# Changing a minibinder's interface with an RNA-binding protein

The target was an RNA-binding protein from Rubrobacteraceae: MRTMPGEAMLRVGNVRDEAAMESVRDALDRLGVNYEHVRSEPDDDRFPQTAFFYVPDDSAGDVERALAGLSGEHGFDAEVL

The starting binder was: MPSPEEIADFLRLVRFYRYIMGRLEDWRRNPSAISRRQYRRYLRAAREARRQIIRRIRRFLRRR

Co-folded model of the target and the binder:
């Protein structure tokens, strides 16, 4: 199987609280990327959690750099696949 | 009963998982096609996605 056309996948593991989740979303919003959050659980605000996103292929590098800058502060790990 | 939004989320997660498993299978057949680092990233994602899929299925089965 090949990479899905136009999209890259993002895993953000060990999102410890709502502040960390907000920081991820804020970073994606500031980049202006058209992302899609794949919710880990319905109605679930439990932490720690793993968040999955689809991001545009051409934004993957910028996304990885932005989230790497935040990972030390919030303790999550971000990996573009 | 799951809502349309819950069904859509579940299907996105399944699509995500199927893609990852396909890449892992390709890599098993051709280990030089992907780095060890990228393989580990896919493996971590696969394990977590599978866990989340199973939890959603269990919740769907418990609901009335």
């Amino acid at each position: 199987m090949r990479t899905m056309p136009g999209e890259a996948m993002l895993r953000v593991g060990n999102v410890r609280d709502e502040a960390a989740m907000e920081s991820v979303r804020d970073a994606l919003d500031r980049l202006g990327v058209n992302y899609e959050h794949v919710r880990s659980e319905p109605d679930d605000d439990r932490f720690p959690q793993t968040a999955f996103f689809y991001v545009p292929d051409d934004s993957a590098g910028d996304v990885e750099r932005a989230l790497a800058g935040l990972s030390g502060e919030h303790g999550f790990d971000a990996e573009v696949l | 009963m799951p809502s349309p939004e819950e069904i859509a989320d579940f299907l996105r997660l399944v699509r995500f998982y199927r893609y990852i498993m396909g890449r892992l299978e390709d890599w098993r057949r051709n280990p030089s096609a992907i780095s060890r680092r990228q393989y580990r990233r896919y493996l971590r994602a696969a394990r977590e996605a599978r866990r989340q899929i199973i939890r959603r299925i269990r919740r769907f089965l418990r609901r009335r």

All structures and binding effects were predicted from models of the complex, not measured.

## Contacts along both helices

Trial 1 changed the binder's D to Q at position 9, A to L at 45, R to W at 56 and R to L at 59. It ranked far worse than the start and could not be placed reliably on the target. Binder R56 and R59 had made polar contacts with the target's R39–P42 loop, and A45 had rested against target L81. Lost charge or crowding by leucine could have been responsible.

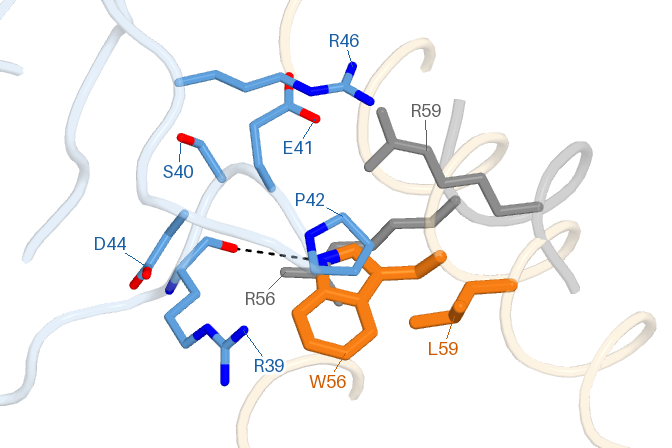
R to W at 56 and R to L at 59 near target R39, E41 and P42, with old side chains gray, new ones orange and target residues blue. Only one of the repeated predictions is pictured each time, with dashes for its possible hydrogen bonds; the text counts only contacts that most of the models share.

Trial 2 changed R to E at position 23, D to N at 26, R to E at 44 and R to Y at 59. It scored far below the start, with no dependable binding arrangement. Binder R44 and R59 had formed salt bridges with target E79 and E41, respectively, which neither replacement could supply.

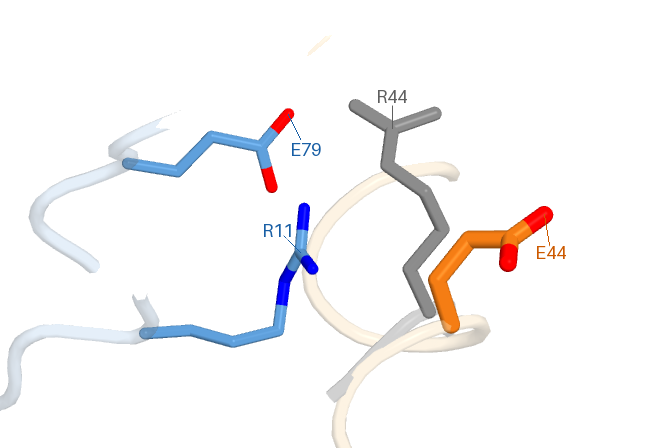
R to E at 44, overlaid on the earlier pose beside target R11 and E79.

Trial 3 changed R to V at position 12, L to S at 13, F to Y at 16 and R to K at 23. The predicted effect was strongly negative, and the pose uncertain. Binder R12 had paired with target E36, while L13 and F16 covered a hydrophobic patch on the target's strands around F52. Making that first-helix surface more polar may have discouraged its burial.

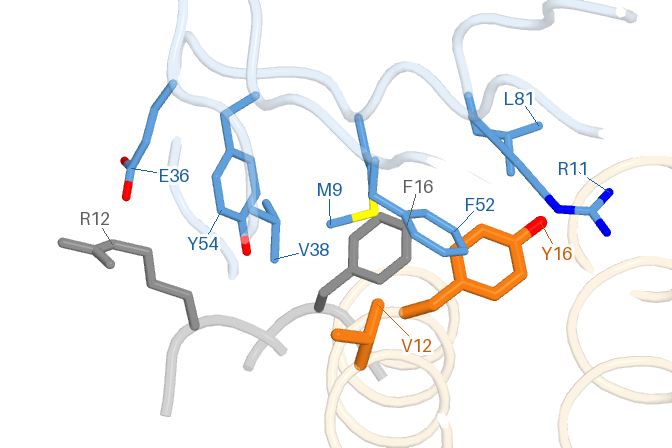
F to Y at 16 and R to V at 12 near target M9, E36, F52 and Y54.

In trial 4, R to V at position 15 and E to K at 48 were computed to be highly unfavorable. No trustworthy pose emerged. Binder R15 had only grazed target Y54, whereas E48 lay against target T50 and F52. A lysine there may have been repelled by nearby target R11.

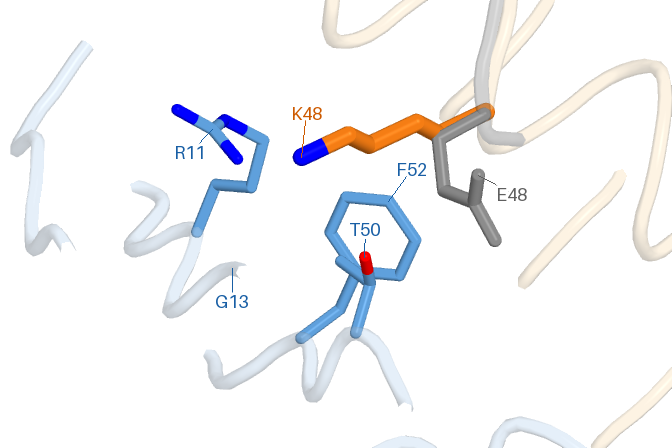
E to K at 48, overlaid on the earlier pose near target R11, T50 and F52.

## Around target E7, Y54 and E79

Trial 5 changed R to A at position 15 and Y to R at 19. It ranked far better than the start and became the current lead, carrying both changes forward. Binder Y19 had leaned on target R2, T3 and M9. R19 kept the M9 contact, reached target Y54 and hydrogen-bonded to the backbone of target E7. Arginine plausibly suited this spot because its long stem can pack while its tip donates hydrogen bonds. Binder A15 still only brushed Y54, but neither change was tested alone.

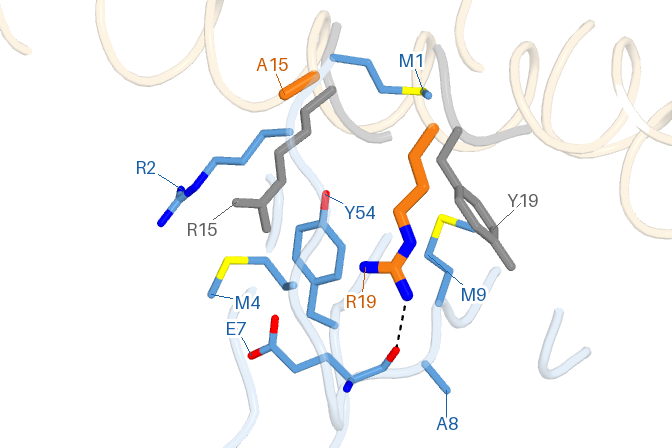
Y to R at 19 and R to A at 15 near target E7, M9 and Y54.

Trial 6 changed D to Q at position 9, R to D at 41, R to E at 51 and R to F at 56. It scored far below the current lead, and its placement was unreliable. Binder R41 had formed a salt bridge with target E64, lain against E79 and hydrogen-bonded to the V80 backbone. A short, negative aspartate was probably a poor match for that acidic site.

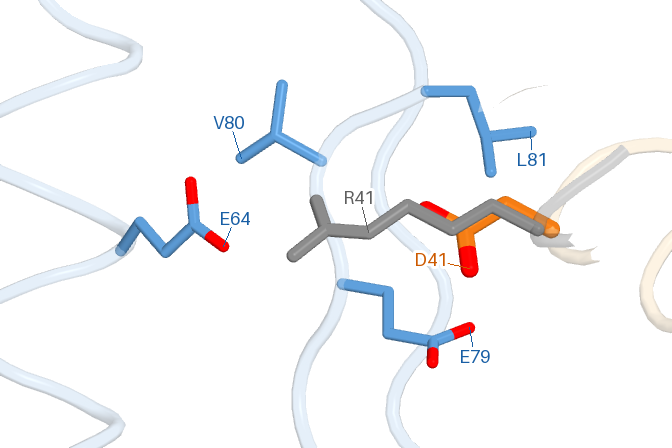
R to D at 41, overlaid on the earlier pose near target E64, E79 and V80.

For trial 7, R to E at both positions 19 and 44, the predicted effect was strongly negative. Binder E19 turned toward target R2 and T3, giving up E7 and Y54. Binder E44 lost the salt bridge to target E79 and found no steady partner. Although R44 had sat near the target's positive R11, reversing its charge created no pairing there.

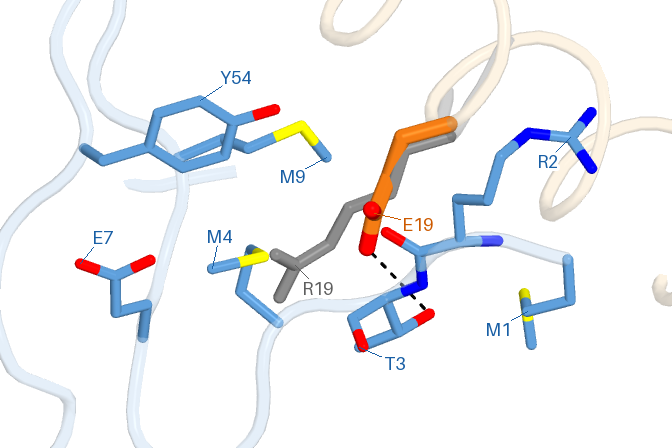
R to E at 19 among target R2, T3, E7, M9 and Y54.

## The target's R39–D43 loop and C-terminus

Trial 8, D to N at position 9 and A to G at 45, ranked worse than the current lead. Binder N9 settled against target S40, where D9 had only skimmed R39, but G45 retained little of alanine's contact with target L81. Glycine lacks the methyl group and tends to destabilize helices, so either effect may have contributed.

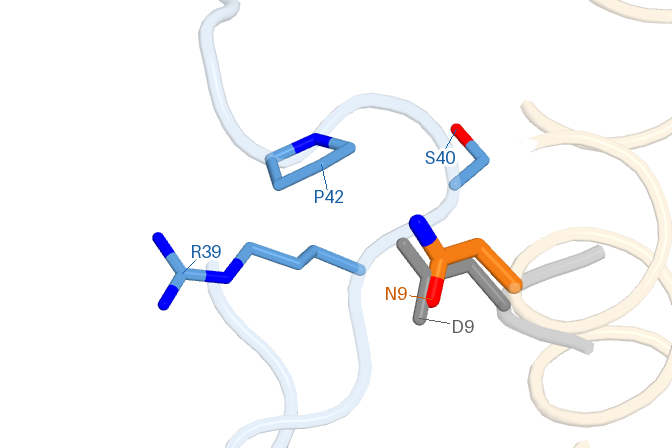
D to N at 9 beside target R39, S40 and P42.

Trial 9 changed R to M at position 41, Q to I at 52, R to K at 56 and R to P at 59. It scored far below the current lead. The pose shifted, and binder R19 came away from target M9 and Y54. Binder M41 and I52 still packed but lost their predecessors' polar bonds, while K56 no longer rested along the target loop. Binder P59 gave up a salt bridge to target D43 and may have distorted its helix.

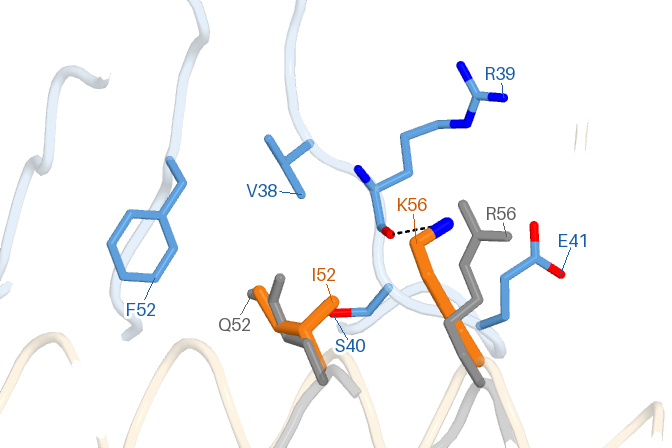
R to K at 56 and Q to I at 52 near target R39, S40 and F52, with the old binder overlaid on the new pose.

Trial 10 combined A to G at position 15, R to Q at 37, Q to E at 38 and R to P at 56. The set was computed to be very unfavorable and gave no credible pose. Binder R56 had lain along target S40–P42, while the other positions had little or no contact. Proline could not replace its hydrogen bond, and the proline and glycine may have weakened both helices.

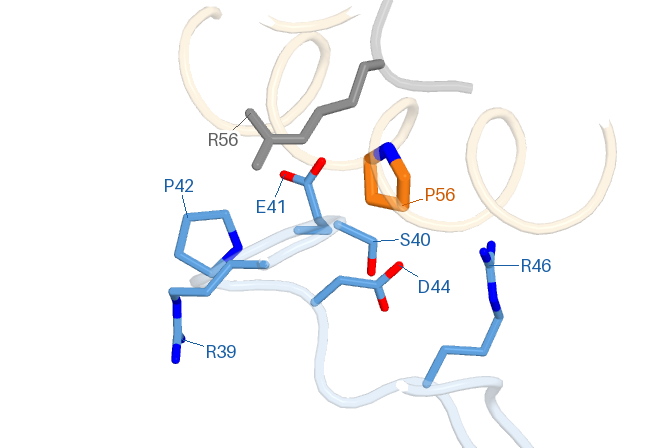
R to P at 56, overlaid on the earlier pose near target S40, E41 and P42.

Trial 11 changed R to V at position 18 and R to M at 41, and ranked far worse. The binder adopted a different pose, with M41 against target E7 and A8 instead of the site around E64. Since position 18 had no steady contact before or after, the result suggested that R41 helped set the binder's orientation.

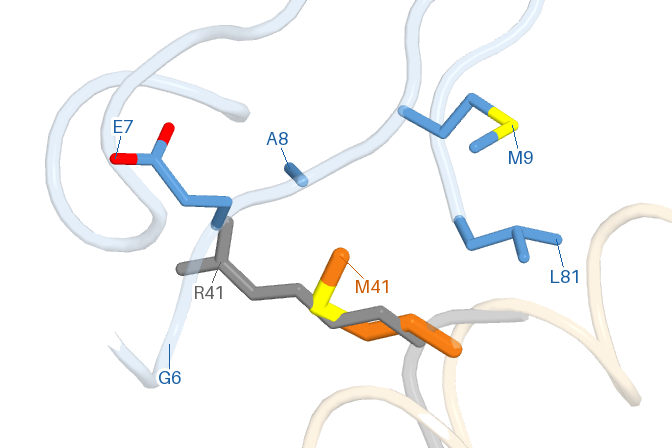
R to M at 41 near target E7 and A8, with the old binder overlaid on the new pose.

## Around target F52 and the adjoining loop

Trial 12 changed F to W at position 16, R to A at 28, Q to E at 52 and R to F at 56. It ranked about level with the current lead and was not kept. Binder W16 added contact with target L81 and a hydrogen bond to the F53 backbone, and binder E52 paired with target R46. Binder F56, however, lost arginine's hydrogen bond and its contacts with target E41 and P42. Gains and losses may have canceled.

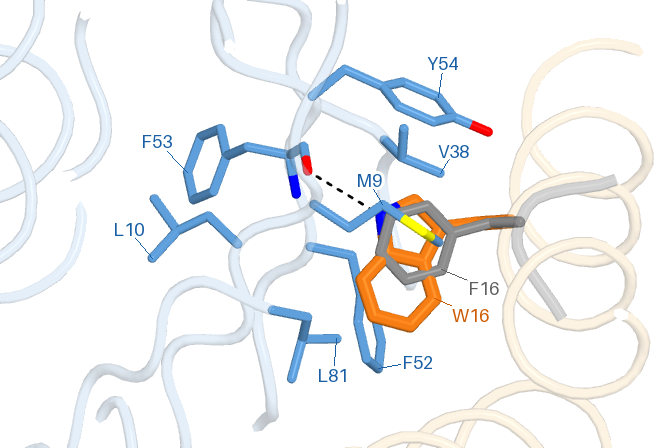
F to W at 16 among target M9, F52, F53, Y54 and L81.

Trial 13 changed Q to R at position 38, E to D at 48, Q to A at 52 and R to F at 59. The predicted effect was positive, and this design became the current lead. Binder R38 hydrogen-bonded to the backbone of target L81, which Q38 had scarcely reached. Binder D48 kept glutamate's packing and added a salt bridge to target R11 and a hydrogen bond to T50, suggesting that the shorter acid fitted well.

Binder A52 retained only its contact with target S40, while F59 traded the salt bridge with target D43 for packing against P42, a natural partner for an aromatic ring. Elsewhere, binder R12 lost its salt bridge to target E36. No single change could be credited with the net gain.

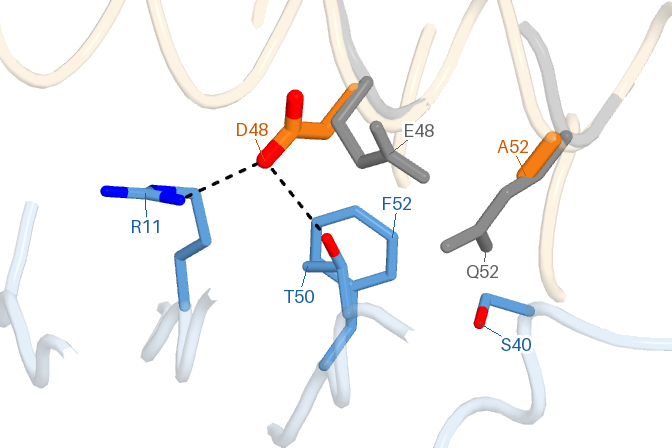
E to D at 48 and Q to A at 52 near target R11, S40, T50 and F52.

Trial 14, R to H at position 55 and F to H at 59, scored about the same as the current lead, which stayed in place. Binder H55 replaced a salt bridge to target E41 with a hydrogen bond, and H59 still lay against target P42. Histidine apparently filled both roles adequately.

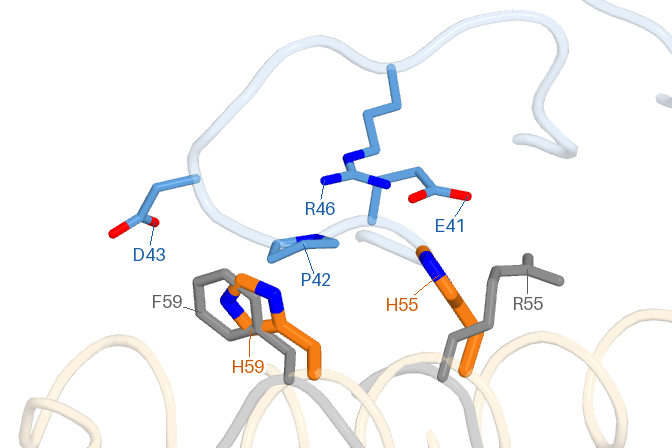
R to H at 55 and F to H at 59 beside target E41 and P42.

## The binder's N-terminal end and second helix

In trial 15, A to E at position 8 and I to V at 53 were computed to be roughly neutral and were not retained. Neither position touched the target steadily, before or after. Binder R12 regained its salt bridge to target E36, while R19 lost one that it made with target E7 in the current lead.

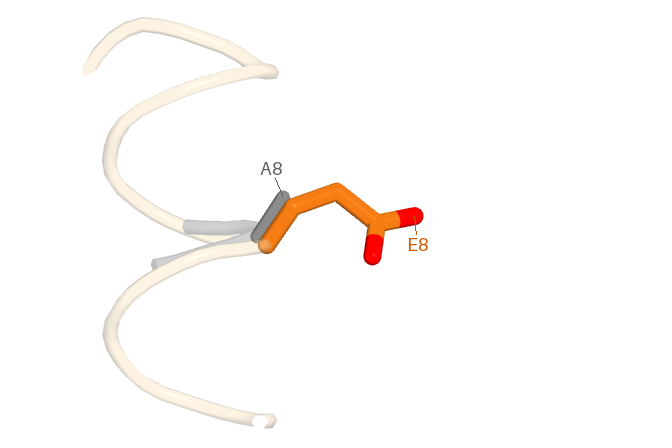
A to E at 8, with no target residue close enough to draw.

Trial 16 changed S to T at position 3 and A to E at 8. The ranking was essentially unchanged, and the current lead stood. Both positions remained without steady target contacts. Binder R12 again paired with target E36, suggesting that this salt bridge added little.

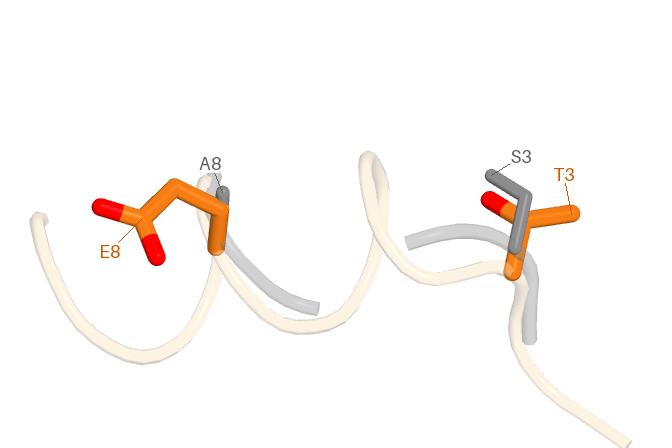
S to T at 3 and A to E at 8, with no target residue near enough to show.

Trial 17 changed D to H at position 9 and A to Q at 45. It scored far below the current lead and could not be positioned with confidence. In the current lead, binder D9 formed a salt bridge with target R39, and A45 nestled against target L81. Histidine probably forfeited the pairing, and glutamine may have been too large.

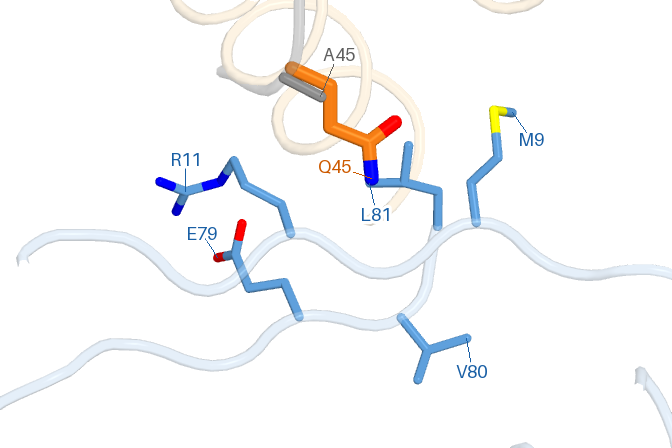
A to Q at 45, overlaid on the earlier pose near target R11, E79 and L81.

## The whole interface

The best design came from trial 13 and ranked far better than the start, with a confidently predicted interface: MPSPEEIADFLRLVAFYRRIMGRLEDWRRNPSAISRRRYRRYLRAARDARRAIIRRIRFFLRRR

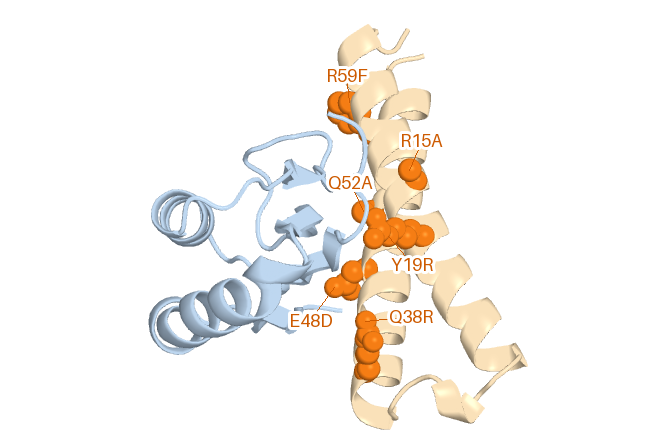
The final complex, with the target pale blue, the binder pale orange and side chains that differ from the start as orange spheres.

The predictions favored a hydrophobic center, with binder L13, F16, I20, Y42, A45 and A49 covering target M9, V38, F52, Y54 and L81. Position 45 appeared to suit alanine, since every design with a larger or smaller residue there ranked worse, though always alongside other changes.

Around that center, they favored arginine at binder position 19 for target E7 and Y54, and arginines at 38, 41 and 44 for target E64 and the C-terminal E79–L81 stretch. Acids at binder positions 9 and 48 matched target R39 and R11. Along the target's R39–P42 loop, the preferred designs offered a hydrogen-bond donor at 55, arginine at 56 and an aromatic ring at 59.

The predictions argued against reversing the charges at binder positions 19, 41, 44 and 48, replacing R41 with a nonpolar residue, making the center more polar, or putting glycine or proline into the helices. Because every trial combined changes, these preferences for individual positions remained inferences.